A glycine set within a helix, with no side chain to cover its backbone, was the most distinctive residue of the site on the target, a SnoaL-like domain-containing protein from Euzebya. The site also included a proline, several other nonpolar residues and a loop bearing a pair of arginines.

Target sequence: MPDSPASEPRPTNPRATVEAYFAAVNARDFDALAALFAEDATFSPVGSRDRQGRADIAAYYPPLLAGFERGTDTPTRISVADRVVTVEIGFEGRTVGGADIAFDAVDVFDIDEDGHIARLSLWYDTRDVARQVRAANG

Starting minibinder, 78 residues: EGEIALIVAQKFPDADAYEAARKLDKEMYSSDDREFLRKKARKLLKKLKNVADKAKDPKKMRKRYKTVRDYLSHELGL

Predicted structure:
Amino acid sequence: MPDSPASEPRPTNPRATVEAYFAAVNARDFDALAALFAEDATFSPVGSRDRQGRADIAAYYPPLLAGFERGTDTPTRISVADRVVTVEIGFEGRTVGGADIAFDAVDVFDIDEDGHIARLSLWYDTRDVARQVRAANG
Amino acid sequence: EGEIALIVAQKFPDADAYEAARKLDKEMYSSDDREFLRKKARKLLKKLKNVADKAKDPKKMRKRYKTVRDYLSHELGL
């Protein structure tokens, strides 16, 4: 055999996992997005219930993203400390109801040794976002 | 603000539906009574269906209604 057994795989780069996350979210690739989470991951989106497990976490995204005609999360600053990645984000989009919204958010990722998201928390001003969404409604 | 209220506000302009959704979000946090929560969710859905059926473009709005219905069914087991 021309190939030798490789040494045990190294942990994947935490930044690369996070970049794949934003690519999947922005592409609305929900299968790719789900695959980035560990099976027993935890997820804490501000203003929403905590979620546990890949399937429960993946279910968060479709109903919320279906409410946007268009929307883009743009990482504006990425800070890596060991296996914790903190991302400042600018969101810009338009709801299906016709509201243009823009807001800043922070996501905090814990990346496990297999390169999966073990924990994710999302932080933003939920009242400001609600105000913007409702402004198009009158 | 809560997740249910945001999802409703994205899709429906009706102020009463938004307030019902906000109240349900609050009750989801403070109540262990699953059947009470299901009853409240069904009431919200009935309101949204009525809004959708009376809209200028009912086909479009019924699609939005279905999205909210499927979401609440997943969350509460309706």

The binder met the surface around this glycine, target Gly67, mainly through its first and fourth helices. All structures and outcomes were computed, so statements about binding reflect the predicted quality of the interface and rest on no experiment. Each mutant was compared with the parent sequence, meaning the best design at that point.

### Mutant 1: Q10E

Q10E was expected to reduce affinity sharply. In helix 1, binder Gln10 had rested against target Gly67, hydrogen-bonded to the backbone of target Leu64 and paired its own backbone with that of target Gly97. The mutant could not be placed reliably on the target. Glutamate keeps glutamine's shape but lacks its amide donor, and its charge was probably unwelcome beside backbone carbonyls.

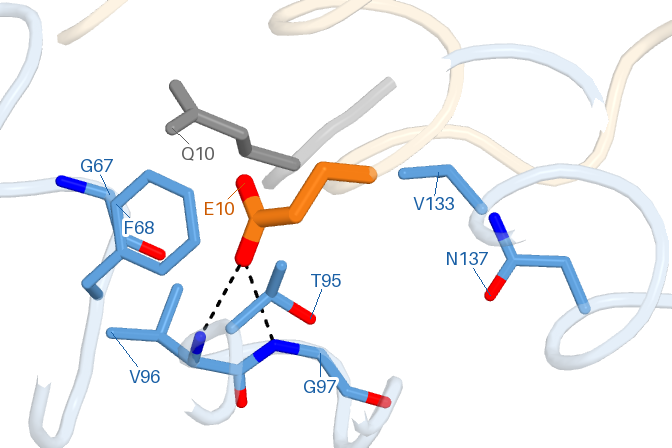
Q10E near target Gly67, Phe68 and Gly97, with the old side chain gray, the new one orange and target residues blue. Only one of the repeated predictions is pictured each time, with dashes for its possible hydrogen bonds; the text follows the consensus of the predictions, so the two can differ.

### Mutant 2: A9N

The A9N mutant was expected to be a much weaker binder. Binder Ala9, in helix 1, had only grazed target Val133, Arg134 and Asn137, and asparagine left the binding mode uncertain. A larger, polar group may have been hard to accommodate so close to the target helix.

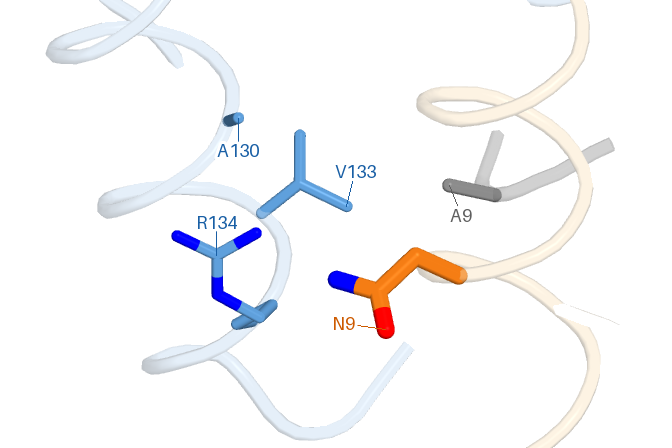
A9N beside target Ala130, Val133 and Arg134.

### Mutant 3: L6A

A large loss of affinity was expected from L6A. Binder Leu6, also in helix 1, had lain against target Leu64 and Val133, and no dependable complex emerged with alanine. A methyl group was presumably too short to reach this hydrophobic patch.

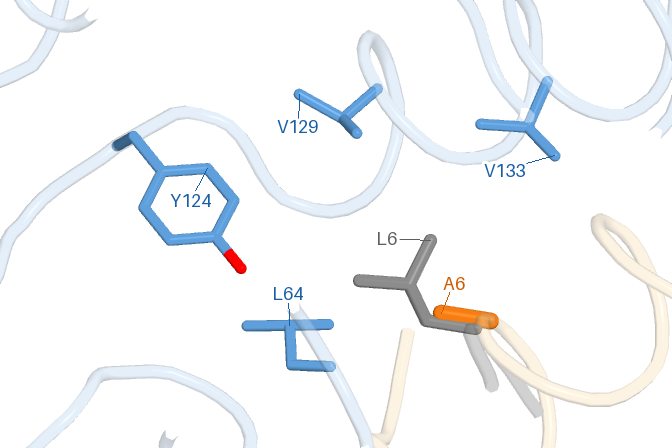
L6A laid onto the earlier design's pose, with target Leu64, Tyr124, Val129 and Val133.

### Mutant 4: L6Q/F12D

Together, L6Q/F12D were expected to give a far weaker binder. The edits put a polar amide in place of the leucine facing target Leu64 and Val133, and a charge in place of binder Phe12, a loop residue that skimmed target Asn137. The mutant had no well-defined placement, and this pairing could not separate the effects of the edits.

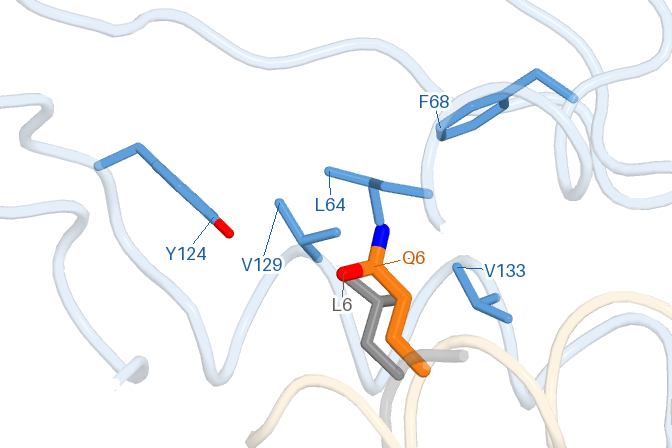
L6Q laid onto the earlier design's pose, with target Leu64, Phe68 and Val133.

### Mutant 5: L6Q

L6Q alone was also expected to reduce affinity greatly. The leucine's contacts with target Leu64 and Val133 again gave way to an unresolved complex, so F12D was not needed for the preceding loss. Because glutamine has ample length, the patch appeared to require nonpolar character as well as reach.

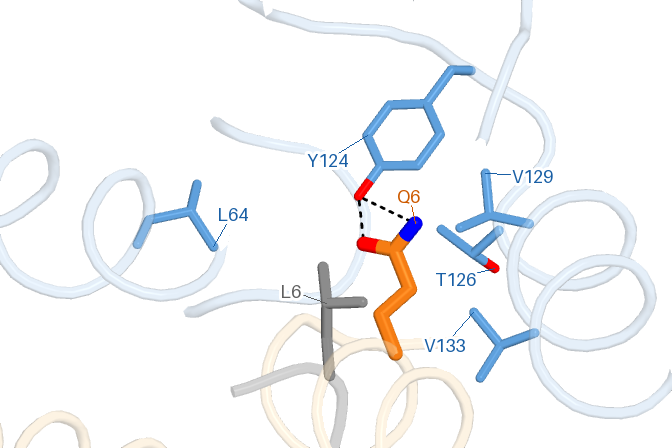
L6Q among target Leu64, Tyr124, Val129 and Val133.

### Mutant 6: A9V

With A9V, the design was expected to be a weaker binder. Valine made fuller contact with target Val133 and Arg134 than alanine had. However, binder Leu6 left target Leu64 for Thr126, Val129 and Ala130, and binder Gln10 lost its hydrogen bonds to the target backbone. The added bulk seemed to displace helix 1, costing more than the new contacts returned.

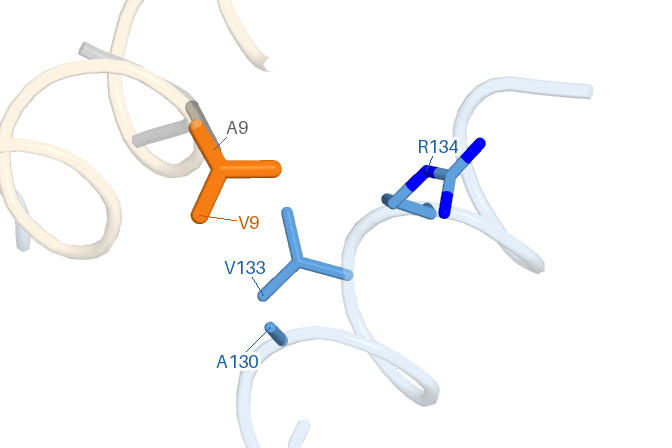
A9V facing target Ala130, Val133 and Arg134.

### Mutant 7: E3L

E3L was expected to enhance affinity and was carried forward. Near the start of helix 1, binder Glu3 had formed a salt bridge with target Arg51 and a hydrogen bond with Ser48. Leucine gave these up but kept the backbone hydrogen bond to target Gly47 and the contacts with Ser48 and Tyr60.

Elsewhere, binder Ile7 reached target Pro63, while binder Tyr71 and His74 gained hydrogen bonds to target Arg51 and Asp56, respectively. Leucine is cheaper to remove from water than a carboxylate, so it probably suited the neighboring aromatic ring and let both helices settle more closely.

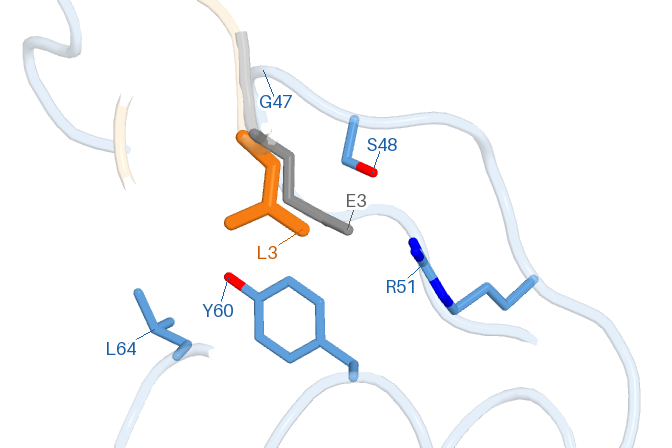
E3L with target Gly47, Ser48, Arg51 and Tyr60.

### Mutant 8: Q10L

Made in the new parent sequence, Q10L was expected to reduce affinity. Leucine stayed against target Gly67 and added Phe68, Thr95 and Val133, but the hydrogen bonds to target Leu64 and Gly97 disappeared. Target Val96 also lost its contact with binder Lys11 and its backbone hydrogen bond from binder Arg64. In this setting, the extra nonpolar contact apparently did not cover those losses.

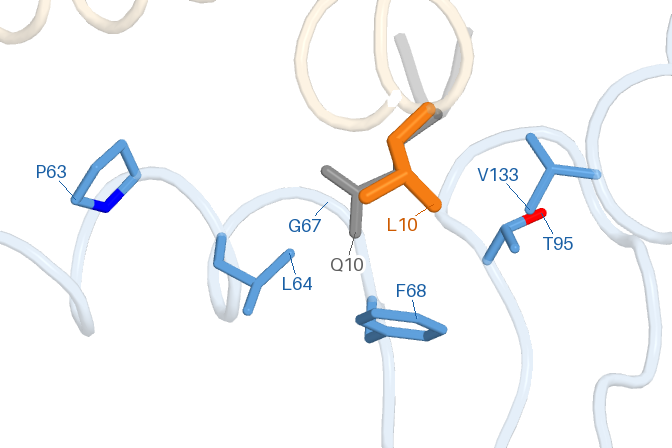
Q10L near target Leu64, Gly67, Phe68 and Thr95.

### Mutant 9: K11F

The K11F mutant was expected to be a weaker binder. In helix 1, binder Lys11 had touched target Gly67 and Val96 and hydrogen-bonded to the backbone of Pro63. Phenylalanine covered target Ala66, Gly67 and Val96 without that bond. Neighboring binder Gln10 gained contact with target Phe68 but lost its bond to Leu64, suggesting that the ring disturbed the glutamine's fit.

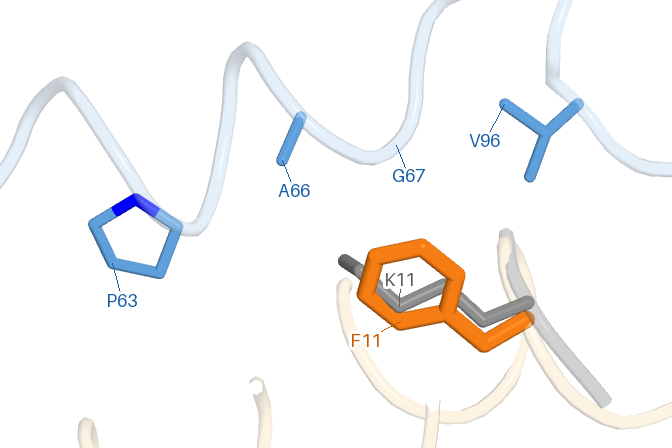
K11F beside target Pro63, Ala66, Gly67 and Val96.

### Mutant 10: L6H

L6H was expected to lower affinity severely. With histidine replacing the leucine that met target Leu64 and Val133, no trustworthy arrangement was found. A flat, polar ring appeared to be another poor substitute for an aliphatic side chain here.

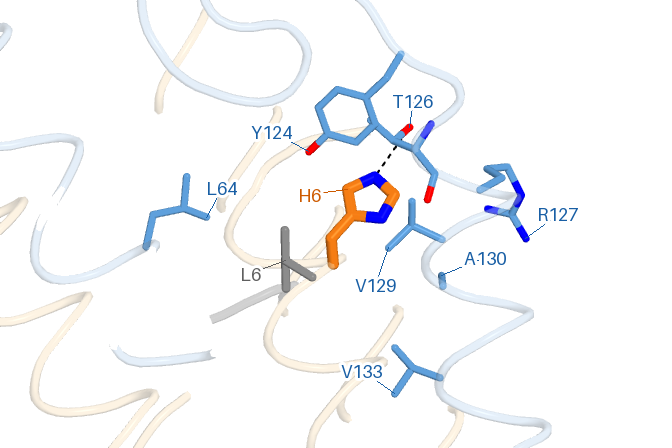
L6H among target Leu64, Tyr124, Val129 and Val133.

### Mutant 11: Q10L/K47R

Q10L/K47R was expected to yield a weaker binder. Binder Leu10 again exchanged the glutamine's hydrogen bonds for contact with target Phe68, Thr95 and Val133. Binder Lys11 lost target Val96, and binder Thr67 lost target Pro63. Binder position 47, in helix 3, made no persistent target contact as either lysine or arginine, and the outcome resembled that of Q10L alone.

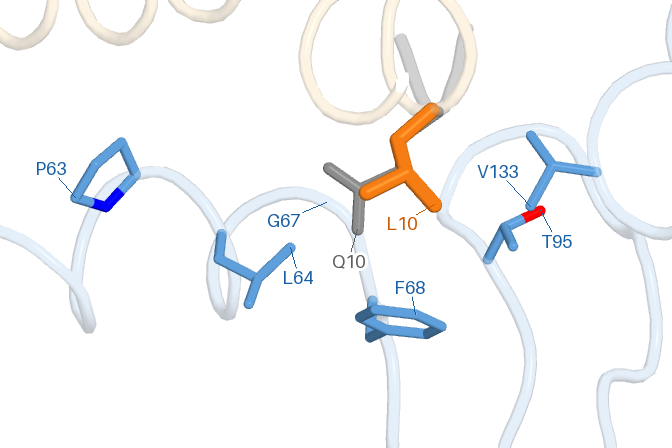
Q10L with target Gly67, Phe68, Thr95 and Val133.

### Mutant 12: Q10E

Repeated in the parent sequence containing E3L, Q10E was again expected to reduce affinity sharply. Glutamine's links to the backbone of target Leu64 and Gly97 gave way to a complex that could not be modelled reliably. The change at binder position 3 evidently had not made a negative charge acceptable here.

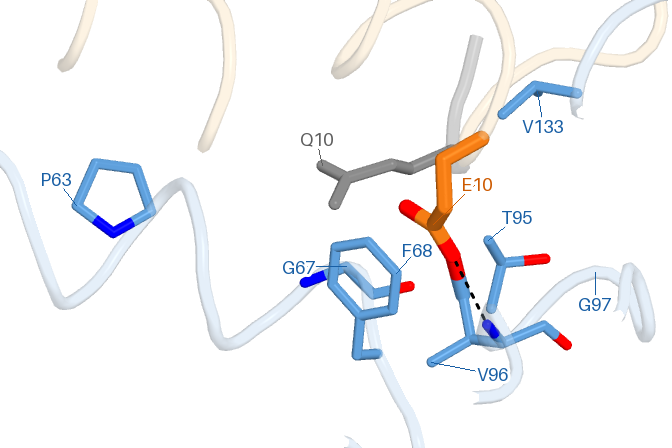
Q10E near target Gly67, Val96 and Gly97.

### Mutant 13: F12L

The F12L mutant was expected to be a far weaker binder. Binder Phe12 had made only glancing contact with target Asn137, yet leucine left the binder without a reliable placement. The interface contacts did not explain this, although the ring may have supported the binder's own fold after helix 1.

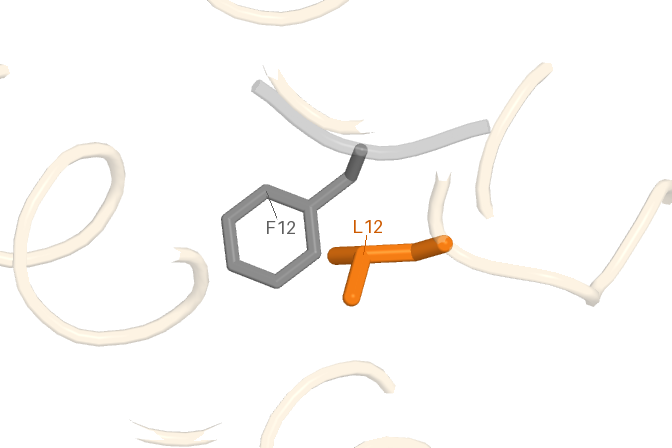
F12L, with no target residue close enough to be drawn.

### Mutant 14: Y71H

Y71H was expected to give a stronger binder and joined E3L in the parent sequence. In helix 4, binder Tyr71 had leaned on target Pro63 and hydrogen-bonded to Arg51, whereas histidine kept only the proline contact. Binder Gln10 gained target Thr95, and binder Thr67 lost target Pro63. The smaller ring may have fitted more easily, but these contacts did not clearly account for the gain.

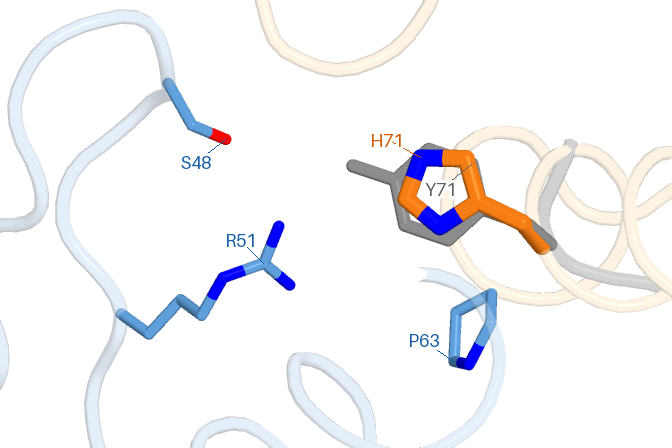
Y71H beside target Ser48, Arg51 and Pro63.

### Mutant 15: Q10L/K11F

Combined, Q10L/K11F were expected to enhance affinity, and both were retained. The hydrogen bonds from these positions to the backbone of target Pro63, Leu64 and Gly97 were lost. Binder Leu10 now lay against target Gly67, Phe68, Thr95 and Val133, while binder Phe11 took over lysine's contacts with target Ala66, Gly67 and Val96. Binder Thr67 also regained target Pro63.

Each edit had been unfavorable alone, when it disturbed the contacts of its remaining polar neighbor. Together they plausibly formed a continuous nonpolar cover over the glycine. The parent sequence had also acquired Y71H since the single edits were tried, so a contribution from that background could not be excluded.

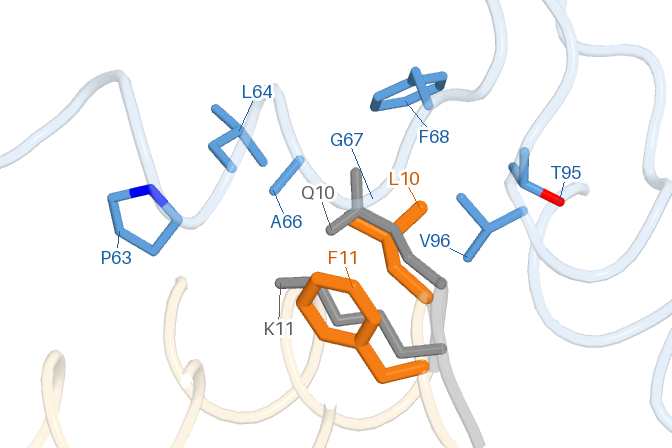
Q10L/K11F with target Ala66, Gly67, Phe68, Thr95 and Val96.

### Mutant 16: H74E

H74E was expected to reduce affinity. Binder His74, in helix 4, had hydrogen-bonded to target Asp56 and touched Ala59. Glutamate preserved the alanine contact but replaced the bond with a close approach of negative charges, and their repulsion was the likely cause of the loss.

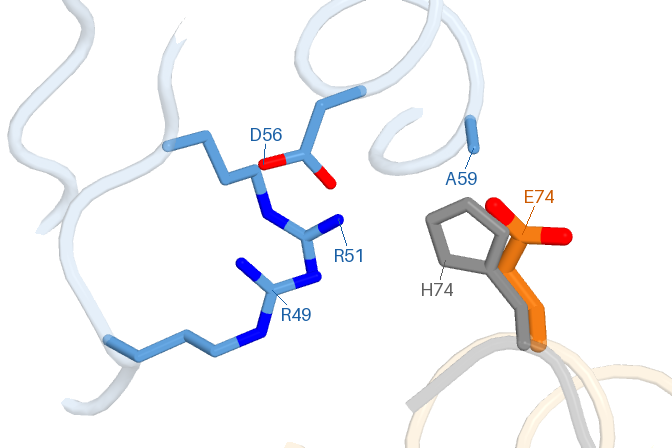
H74E near target Arg49, Arg51, Asp56 and Ala59.

### Mutant 17: R64I

A much weaker binder was expected from R64I. Binder Arg64, in helix 4, had lain along target Val96 and hydrogen-bonded to its backbone. Isoleucine touched target Val96 and Gly67, but its side chain had no donor to offer. Binder Leu10 lost target Gly67 and Thr95, binder Phe11 lost target Ala66, and binder Leu6 picked up target Tyr124, Thr126 and Val129. The arginine therefore seemed to help hold helix 1 in position as well.

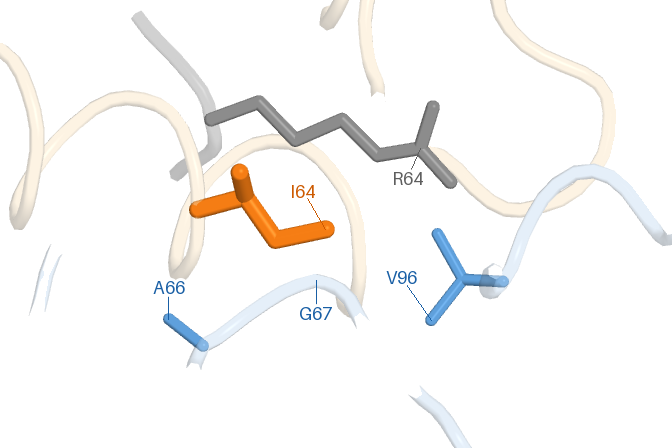
R64I beside target Ala66, Gly67 and Val96.

### Mutant 18: L10A/E75R

L10A/E75R was expected to reduce affinity greatly, and no convincing complex was obtained. Alanine removed most of the side chain that had reached target Gly67, Phe68, Thr95 and Val133. Arginine reversed the charge of binder Glu75, in helix 4, which had formed salt bridges with target Arg49 and Arg51. Either edit, or both, could have been responsible.

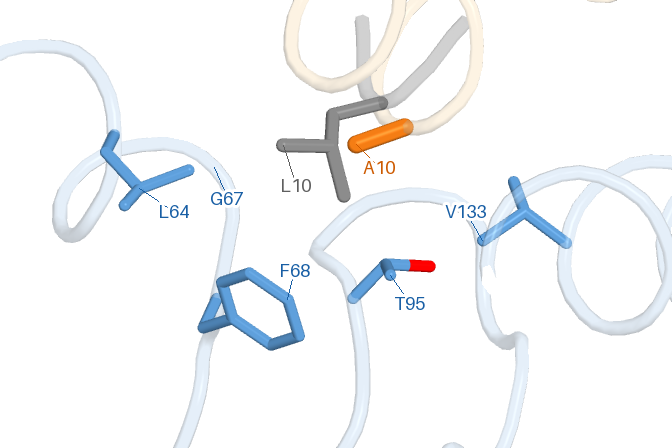
L10A with target Gly67, Phe68, Thr95 and Val133.

### Mutant 19: G2K

The G2K mutant was expected to be a weaker binder. Binder Gly2, in the loop before helix 1, had only brushed target Gly47, and lysine made fuller contact with it. That did not explain the loss, though glycine's backbone freedom may have helped its neighbors reach the target.

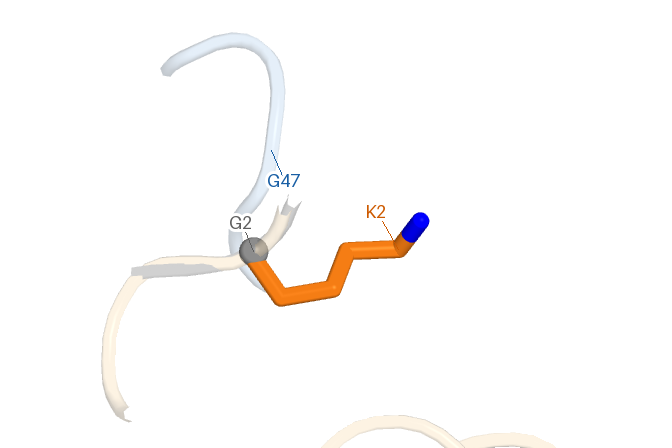
G2K next to target Gly47.

### The final design

The best design was mutant 15, which carried E3L/Q10L/K11F/Y71H. It was expected to be a far stronger binder than the starting design, and its interface was predicted with confidence.

Final sequence: EGLIALIVALFFPDADAYEAARKLDKEMYSSDDREFLRKKARKLLKKLKNVADKAKDPKKMRKRYKTVRDHLSHELGL

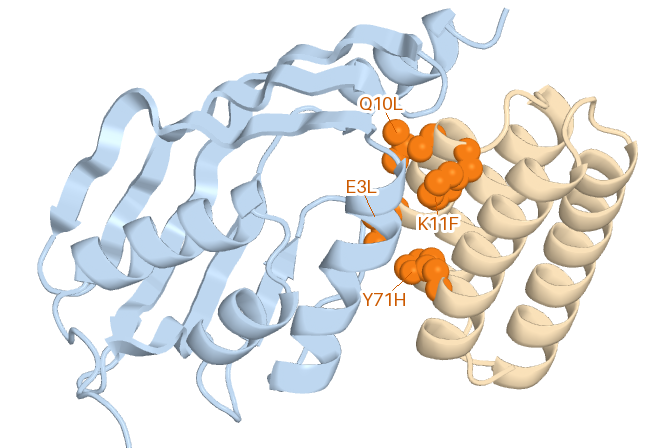
The whole final complex, with the target pale blue, the binder pale orange and side chains that differ from the start as orange spheres.

### What the predictions favored

The predictions favored a nonpolar face on binder helix 1, with Leu3 against target Tyr60 and Leu64, Leu6 against target Leu64, and Leu10 and Phe11 introduced together over target Gly67. On helix 4 they favored more polar side chains: Arg64 bonding to the backbone of target Val96, a compact His71 against target Pro63, and His74 bonding to target Asp56. Binder Glu75 complemented target Arg49 and Arg51, although it was never changed alone. Small residues were preferred at binder positions 2 and 9, and phenylalanine at position 12 despite its minimal target contact.

The predictions argued against a short or polar side chain at binder position 6, added bulk at 9, a negative charge at 10 or 74, and loss of the hydrogen-bond donor at 64. They also disfavored new local contacts that came at the expense of the binder's hold on the target around Gly67 and Val96.